Nanobody recognition of excinuclease ABC subunit C

The starting design was a 117-residue nanobody modelled against excinuclease ABC subunit C from Flavobacteriales, possibly a single domain of that DNA repair protein. All structures and binding outcomes described here are computational predictions, computed rather than measured.

Target sequence: MCYCYILYSKSLNKYYIGHSCENLQERLRRHLSAHNGFTSKVKDWIIVYTEKFCSKAQAYKREREIKAWKSKLKIQKLISEKNRIEHPDL

Starting nanobody: QVQLQESGGGLVEAGGSLRLSCLGSGLADNIFFMGWFRQAPGKEREFVASILFFSDVTNYADSVKGRFTISRDNAKNTVYLQMSSLKPEDTAVYYCAGRKNINRHVWGQGTQVTVSS

Here is the predicted structure of the unmutated complex.
Amino acid sequence: MCYCYILYSKSLNKYYIGHSCENLQERLRRHLSAHNGFTSKVKDWIIVYTEKFCSKAQAYKREREIKAWKSKLKIQKLISEKNRIEHPDL
Amino acid sequence: QVQLQESGGGLVEAGGSLRLSCLGSGLADNIFFMGWFRQAPGKEREFVASILFFSDVTNYADSVKGRFTISRDNAKNTVYLQMSSLKPEDTAVYYCAGRKNINRHVWGQGTQVTVSS
């Protein structure tokens, strides 16, 4: 299983969009321990959105779609709608 | 540990109003989503309303849109559900829920709302 995911940092008030075919807890741990890159600036990143896909290509396509919106409001609405349903996975 | 406690439920006549409260304690900084869900006897729990904490984006189920309003009070760590124009079909146990990270929801114990005709 692969995922498209969104991280949020309260201290930066910024979102990070990525994809991964590995366990998302391990992926988050790597973001929090990174010394370089966009997510290394702070340690308060949390996962606020996940979407499952059968392939890496589909997850990557979704990541690029969300990035192309260039809109915090659209990202916030996506997060809000996703959390209307209880998600026991992930 | 985050804990959620609902209050404000009760018996009300159709057309009436109630205000539910959800008090959060513990790790409120880790919660990014809070919402209200309800469950009538013999039915699945359903979404009612939500608010994102890092923005003022709200969301409502179609069945309550225009009648219910969700809001928050940052100083009191509290989320409210103002219910107006209540109908008998709004009768349910109302649950406050929060989402703090992947694979976790925090639920309150529930508060009964009963709307008589």

Numbering is sequential along each chain, not by an antibody scheme. The nanobody lay across a target helix and the neighboring strands. In CDR1, Phe32 bridged the two; CDR2 and framework residues Phe37 and Phe47 lined the helix between target Gln76 and Arg84; and CDR3 reached the strand bearing target Ile47 and the C-terminal tail.

Each mutant was built from, and compared with, the baseline, meaning the best design so far. Edited residues belong to the nanobody, and the partners they touch belong to the target.

1. Leu52→Phe/Phe54→Asn changed CDR2, where Leu52 lay against Gln76, Ile79 and Ser80, and Phe54 against Tyr8. The calculation strongly disfavored the pair. No reliable pose emerged, so crowding of the helix by the new ring is only a conjecture.

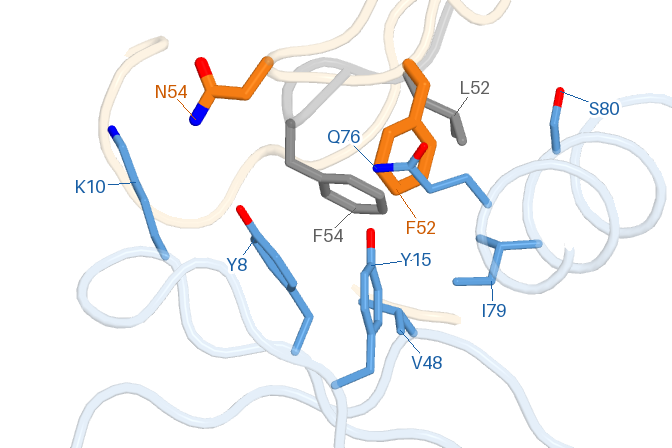
Leu52→Phe/Phe54→Asn near target Tyr8, Gln76, Ile79 and Ser80, with old side chains gray, new ones orange and target residues blue. In every panel, a dashed line is a polar contact in that particular model; the text counts only contacts that most of the models share.

2. In Asp29→Leu/Asn101→Arg, the original CDR1 and CDR3 residues only grazed Lys10 and Ile47, respectively. This mutant was expected to reduce affinity. Leu29 found no lasting partner, Arg101 merely brushed Ile46 and Ile47, and CDR3 lost contacts with Glu86 and Leu90, suggesting a disturbed loop.

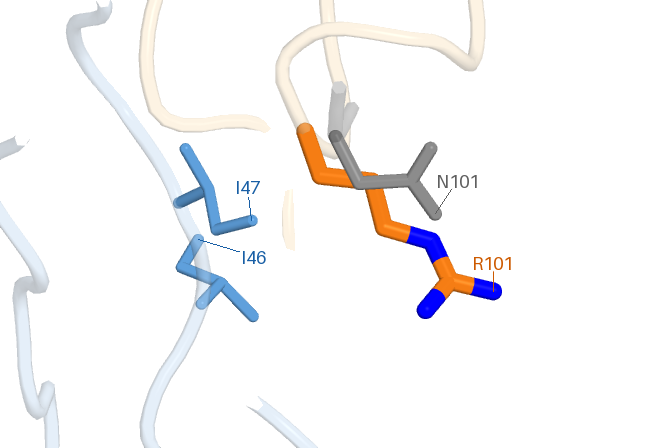
Asn101→Arg beside target Ile46 and Ile47.

3. Asn59→Tyr/Ile102→Phe replaced a CDR2 amide hydrogen-bonded to Glu81 and Arg84, and a CDR3 side chain touching Ile47, Thr50 and Leu90. The edits were predicted to destabilize the complex. Tyr59 rested on Arg84 without either hydrogen bond, and Phe102 missed Leu90, so the added bulk apparently bought nothing.

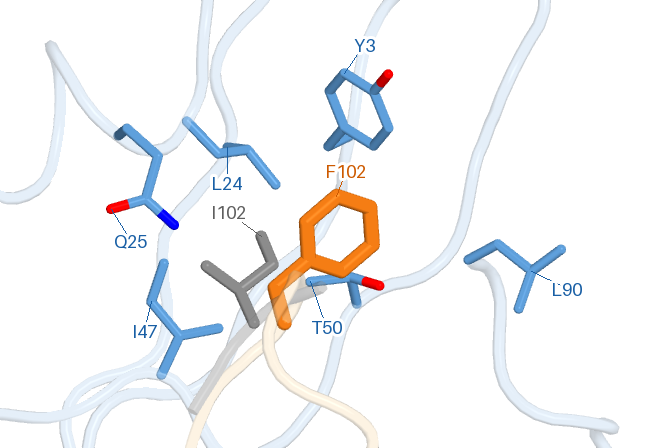
Ile102→Phe with target Ile47, Thr50 and Leu90.

4. Phe33→Ile/Ser50→Pro removed a CDR1 ring from Asn83 and a CDR2 serine from the edge of Ser80. The prediction was that this would be very harmful. The nanobody could not be placed with confidence; lost aromatic packing or a backbone distorted by proline could each be responsible.

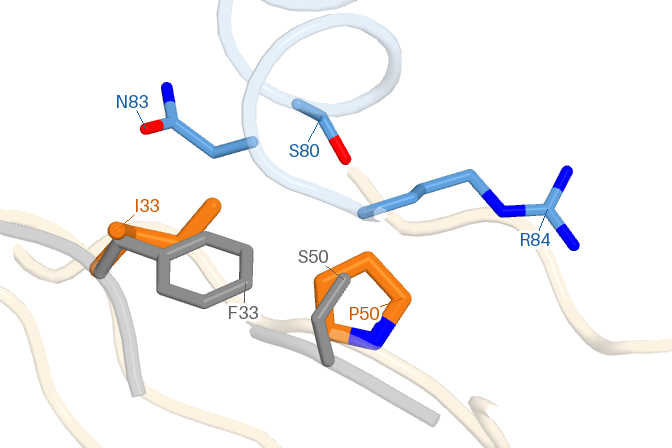
Phe33→Ile/Ser50→Pro near target Ser80, Asn83 and Arg84.

5. Phe32→Ile/Arg99→Glu altered the ring contacting Ile46, Val48, Ile79 and Asn83, along with a CDR3 hydrogen bond to Asn83. A large reduction in affinity was expected, and no dependable pose was found. Isoleucine may have underfilled the hydrophobic patch, or glutamate may have been repelled by the acidic tail.

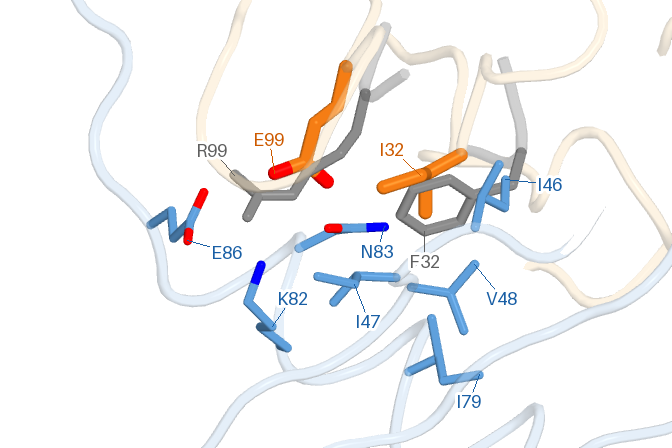
Phe32→Ile/Arg99→Glu among target Ile46, Val48, Ile79, Asn83 and Glu86.

6. Phe33→Gln/Leu52→Gln put amides where nonpolar groups had covered Asn83 and the Gln76, Ile79 and Ser80 surface. Severe destabilization was predicted. The binding mode became uncertain, plausibly because flexible polar chains cover this helix face poorly.

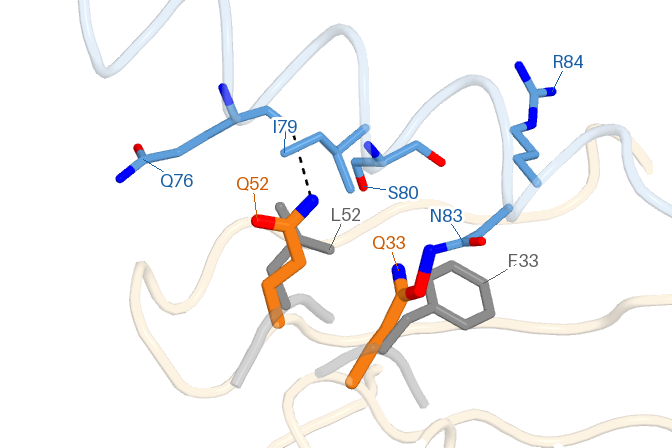
Phe33→Gln/Leu52→Gln along target Gln76, Ile79, Ser80 and Asn83.

7. Asp29→Asn/Ser55→Thr made conservative changes to residues that skimmed Lys10 and, from CDR2, Gln76. The mutant was disfavored by the calculation. Thr55 settled against Gln76 and Asn29 stayed marginal, while Ile102 lost Leu90. Removing a negative charge near Lys10 may have mattered, but the contacts give no clear explanation.

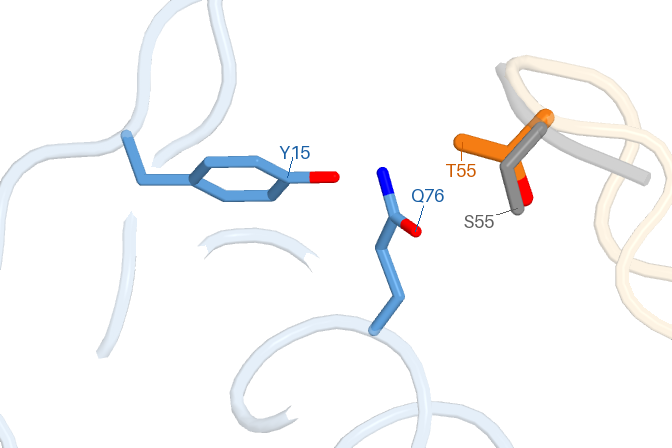
Ser55→Thr near target Tyr15 and Gln76.

8. Phe33→Leu/His105→Arg exchanged the ring on Asn83 and a CDR3 histidine lying on Glu86. Together they were predicted to be harmful. Leu33 kept Asn83 and Arg105 met His87, but the pose shifted. Despite new contacts with Lys10, Lys77 and Leu90, Phe37 left Arg84, Leu52 left Ser80, and Asn59 lost its bond to Glu81, suggesting poorer seating on the helix.

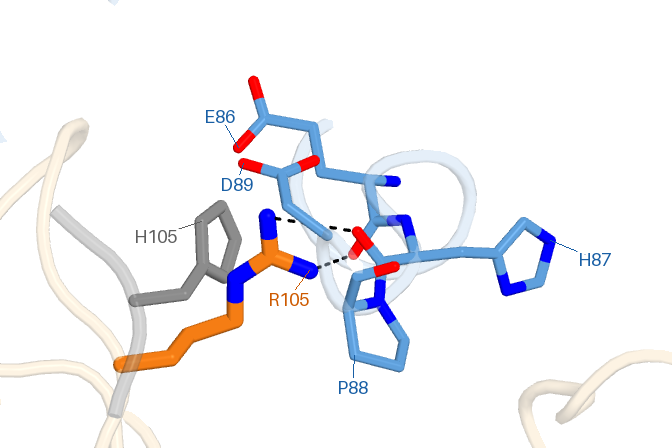
His105→Arg beside target Glu86, His87 and Pro88.

9. Ser55→His/Asn59→Tyr enlarged two CDR2 residues, one just reaching Gln76 and the other bonded to Glu81 and Arg84. Affinity was expected to fall sharply, and the model gave no trustworthy pose. Tyr59 had allowed a pose in mutant 3, which casts suspicion on His55 or on the combination.

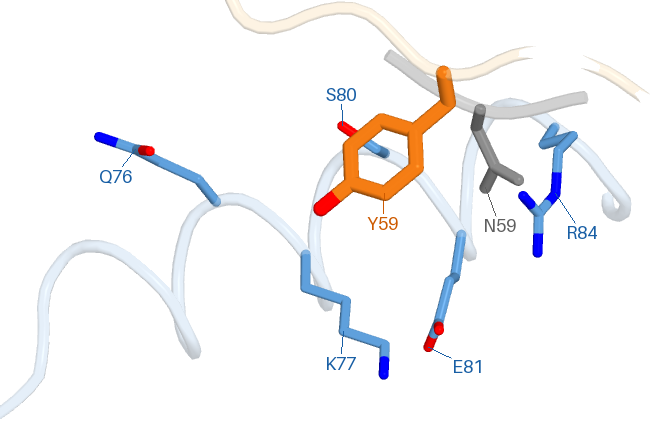
Asn59→Tyr near target Ser80, Glu81 and Arg84.

10. Ile102→Ala/His105→Arg shortened the residue on Ile47, Thr50 and Leu90 and lengthened the one on Glu86. The calculation favored this mutant, which became the baseline. Ala102 formed a backbone-to-backbone hydrogen bond with Ile47, perhaps because the loop could approach more closely. Arg105 packed against Pro88 and hydrogen-bonded to Asn83 and to the backbone of Asn83, Ile85 and Glu86; a guanidinium group suits the carbonyls exposed where a helix ends. Phe37 gained Ile85 and the Tyr60 backbone bonded to Arg84, although Phe32 lost Asn83. Given mutant 8, any benefit of Arg105 seemed to depend on context.

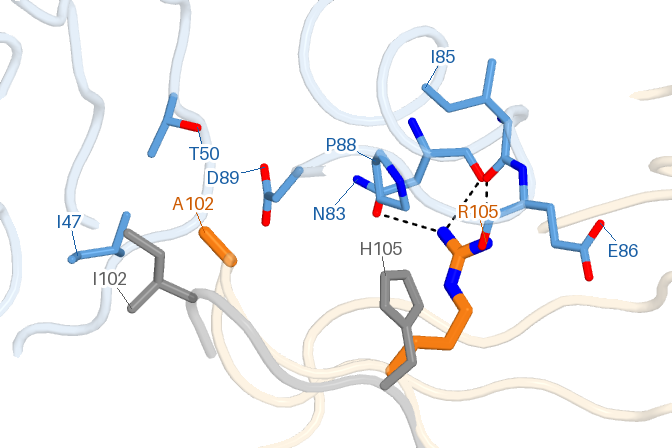
Ile102→Ala/His105→Arg with target Ile47, Asn83, Ile85, Glu86 and Pro88.

11. Arg99→Asn/Asn103→Phe changed two CDR3 residues, the first bonded to Asn83 and touching Pro88, the second scarcely reaching Gln25. The pair was expected to enhance affinity and was carried forward. Asn99 preserved the bond to Asn83, while Phe103 spread over Leu24, Gln25, Ile47 and Thr50. Ala102 added Val48 and Tyr49, and Arg105 gave up one bond to Asn83. Burial of nonpolar surface by the ring is the likeliest reason, though it was not tested alone.

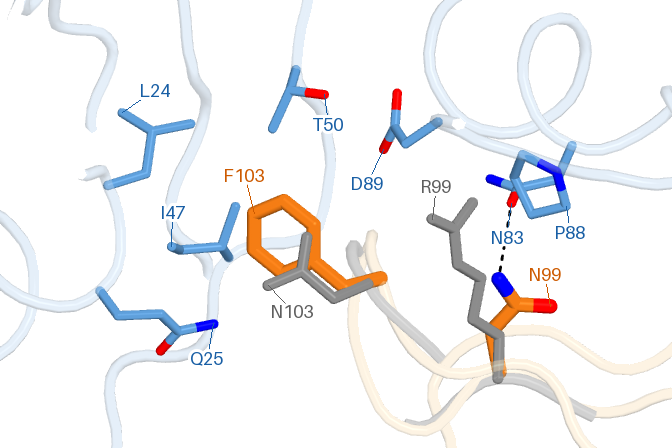
Arg99→Asn/Asn103→Phe among target Leu24, Gln25, Ile47, Thr50 and Asn83.

12. Leu52→Asn/Val57→Thr made two CDR2 residues polar; both had touched Gln76, and Leu52 also Ile79 and Ser80. These edits were predicted to destabilize the complex greatly. Asn52 hydrogen-bonded to Ser80, but Thr57 had no steady partner and Asn59 lost Glu81. The new bond, and a Phe37 contact with Glu86, probably could not repay the lost nonpolar packing.

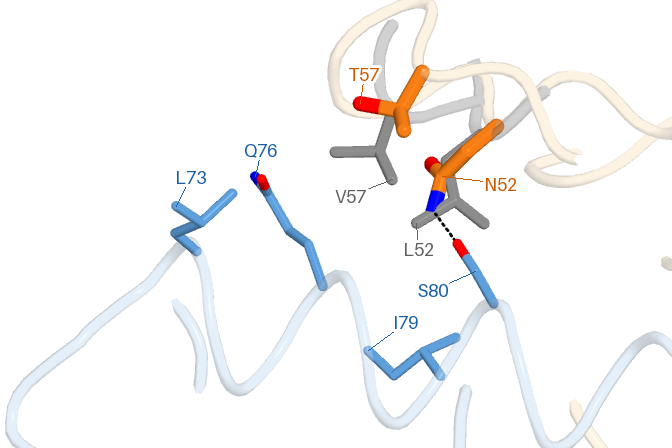
Leu52→Asn/Val57→Thr facing target Leu73, Gln76, Ile79 and Ser80.

13. Met34→Val/Phe54→Gly combined a CDR1 residue lacking stable target contact with the CDR2 ring on Tyr8 and Lys10. The mutant was predicted to be helpful and became the new baseline. Val34 still made no regular contact, whereas the Gly54 backbone hydrogen-bonded to Asn13, possibly aided by glycine's flexibility. The helix contacts rearranged: Phe33 gained Ser80, Val57 moved from Gln76 to Lys77, and Leu52 retained only Gln76. Phe37 also gained Glu86. An indirect contribution from Val34 cannot be excluded.

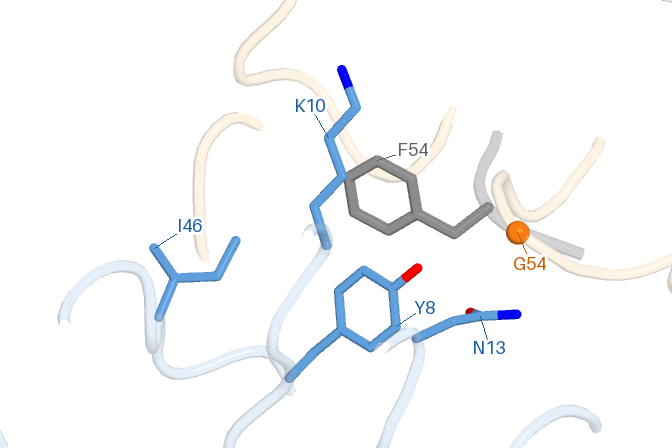
Phe54→Gly near target Tyr8, Lys10 and Asn13.

14. Phe33→Val/Lys100→Arg shrank the residue covering Ser80 and Asn83 and replaced a CDR3 lysine that brushed Ile46. Reduced affinity was expected. Arg100 remained peripheral, Val33 reached only Asn83, and Phe37 lost Arg84 and Ile85, although Asn59 regained Glu81. The ring at 33 may have helped seat the neighboring framework.

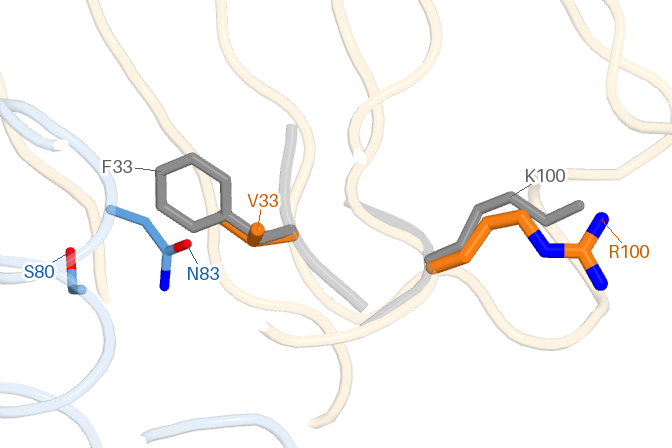
Phe33→Val/Lys100→Arg, shown with target Ser80 and Asn83.

15. Asn59→Val/Lys100→Met removed an amide, by now bonded to Ser80, and the charge near Ile46. The change was predicted to be essentially neutral, and the baseline stood. Val59 leaned on Arg84, Met100 hardly met Ile46, and Val57 lost Lys77. Packing may have offset the missing hydrogen bond.

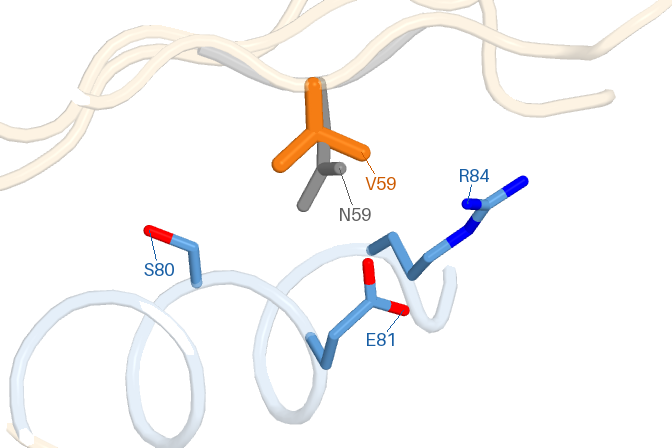
Asn59→Val beside target Ser80, Glu81 and Arg84.

16. Phe33→Gln/Ala102→Leu altered the ring on Ser80 and Asn83 and the alanine lying along Ile47, Val48 and Tyr49. The calculation weighed heavily against this mutant. Leu102 kept the backbone bond and added Thr50, and Asn101 gained Ile46, but Gln33 held only Asn83, Phe37 left Arg84, and Gly54 lost Asn13. The resemblance to mutant 14 points toward position 33, without clearing Leu102.

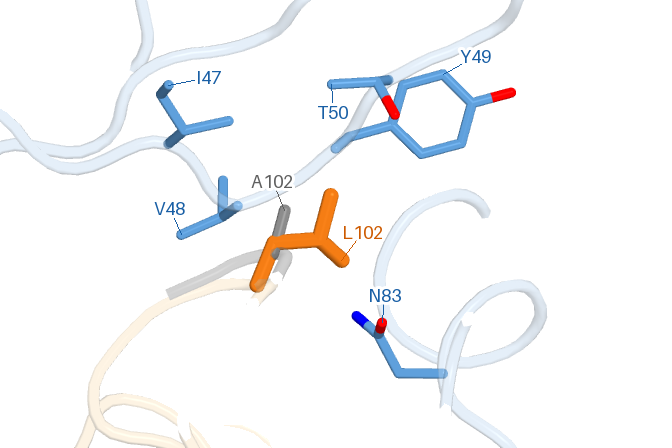
Ala102→Leu along target Ile47, Val48, Tyr49 and Thr50.

The best design was mutant 13, carrying Met34→Val/Phe54→Gly/Arg99→Asn/Ile102→Ala/Asn103→Phe/His105→Arg. The calculation favored it far above the starting nanobody and modelled its interface with confidence.

Final nanobody: QVQLQESGGGLVEAGGSLRLSCLGSGLADNIFFVGWFRQAPGKEREFVASILFGSDVTNYADSVKGRFTISRDNAKNTVYLQMSSLKPEDTAVYYCAGNKNAFRRVWGQGTQVTVSS

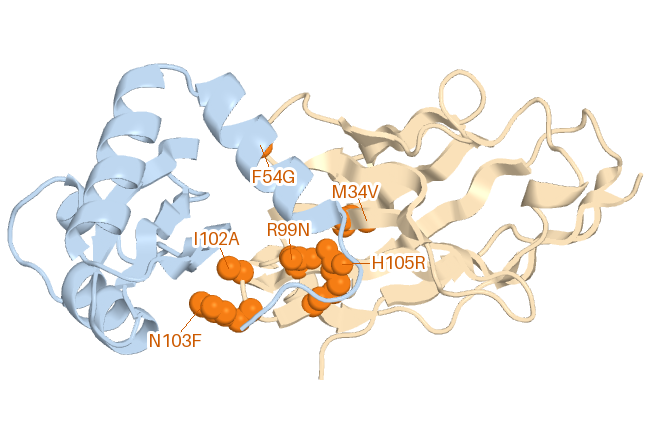
The final complex, with the target pale blue, the nanobody pale orange and side chains differing from the start as orange spheres.

On this target, the predictions favored nonpolar cover for the helix and adjoining strand. Nanobody Phe32 sat on target Ile46 and Val48, Phe33 on Ser80 and Asn83, Phe37 and Phe47 on Arg84, and Leu52 and Val57 on Gln76 and Lys77. In CDR3 they favored a small residue at 102, bonded to the target Ile47 backbone, beside an aromatic at 103, which finally touched Ile47, Thr50 and Leu90. Polar recognition came from Asn99 at target Asn83, Arg105 at the backbone just beyond the helix, framework Arg45 in a salt bridge with Glu86, and the Gly54 backbone at Asn13. Positions 59 and 100 tolerated valine and methionine together.

The predictions argued against replacing Phe33, making Leu52 polar or aromatic, placing tyrosine at 59, and disturbing Asp29 or the Phe32 anchor. Because every edit was tested with a partner, these preferences are inferences about combinations rather than verdicts on single residues.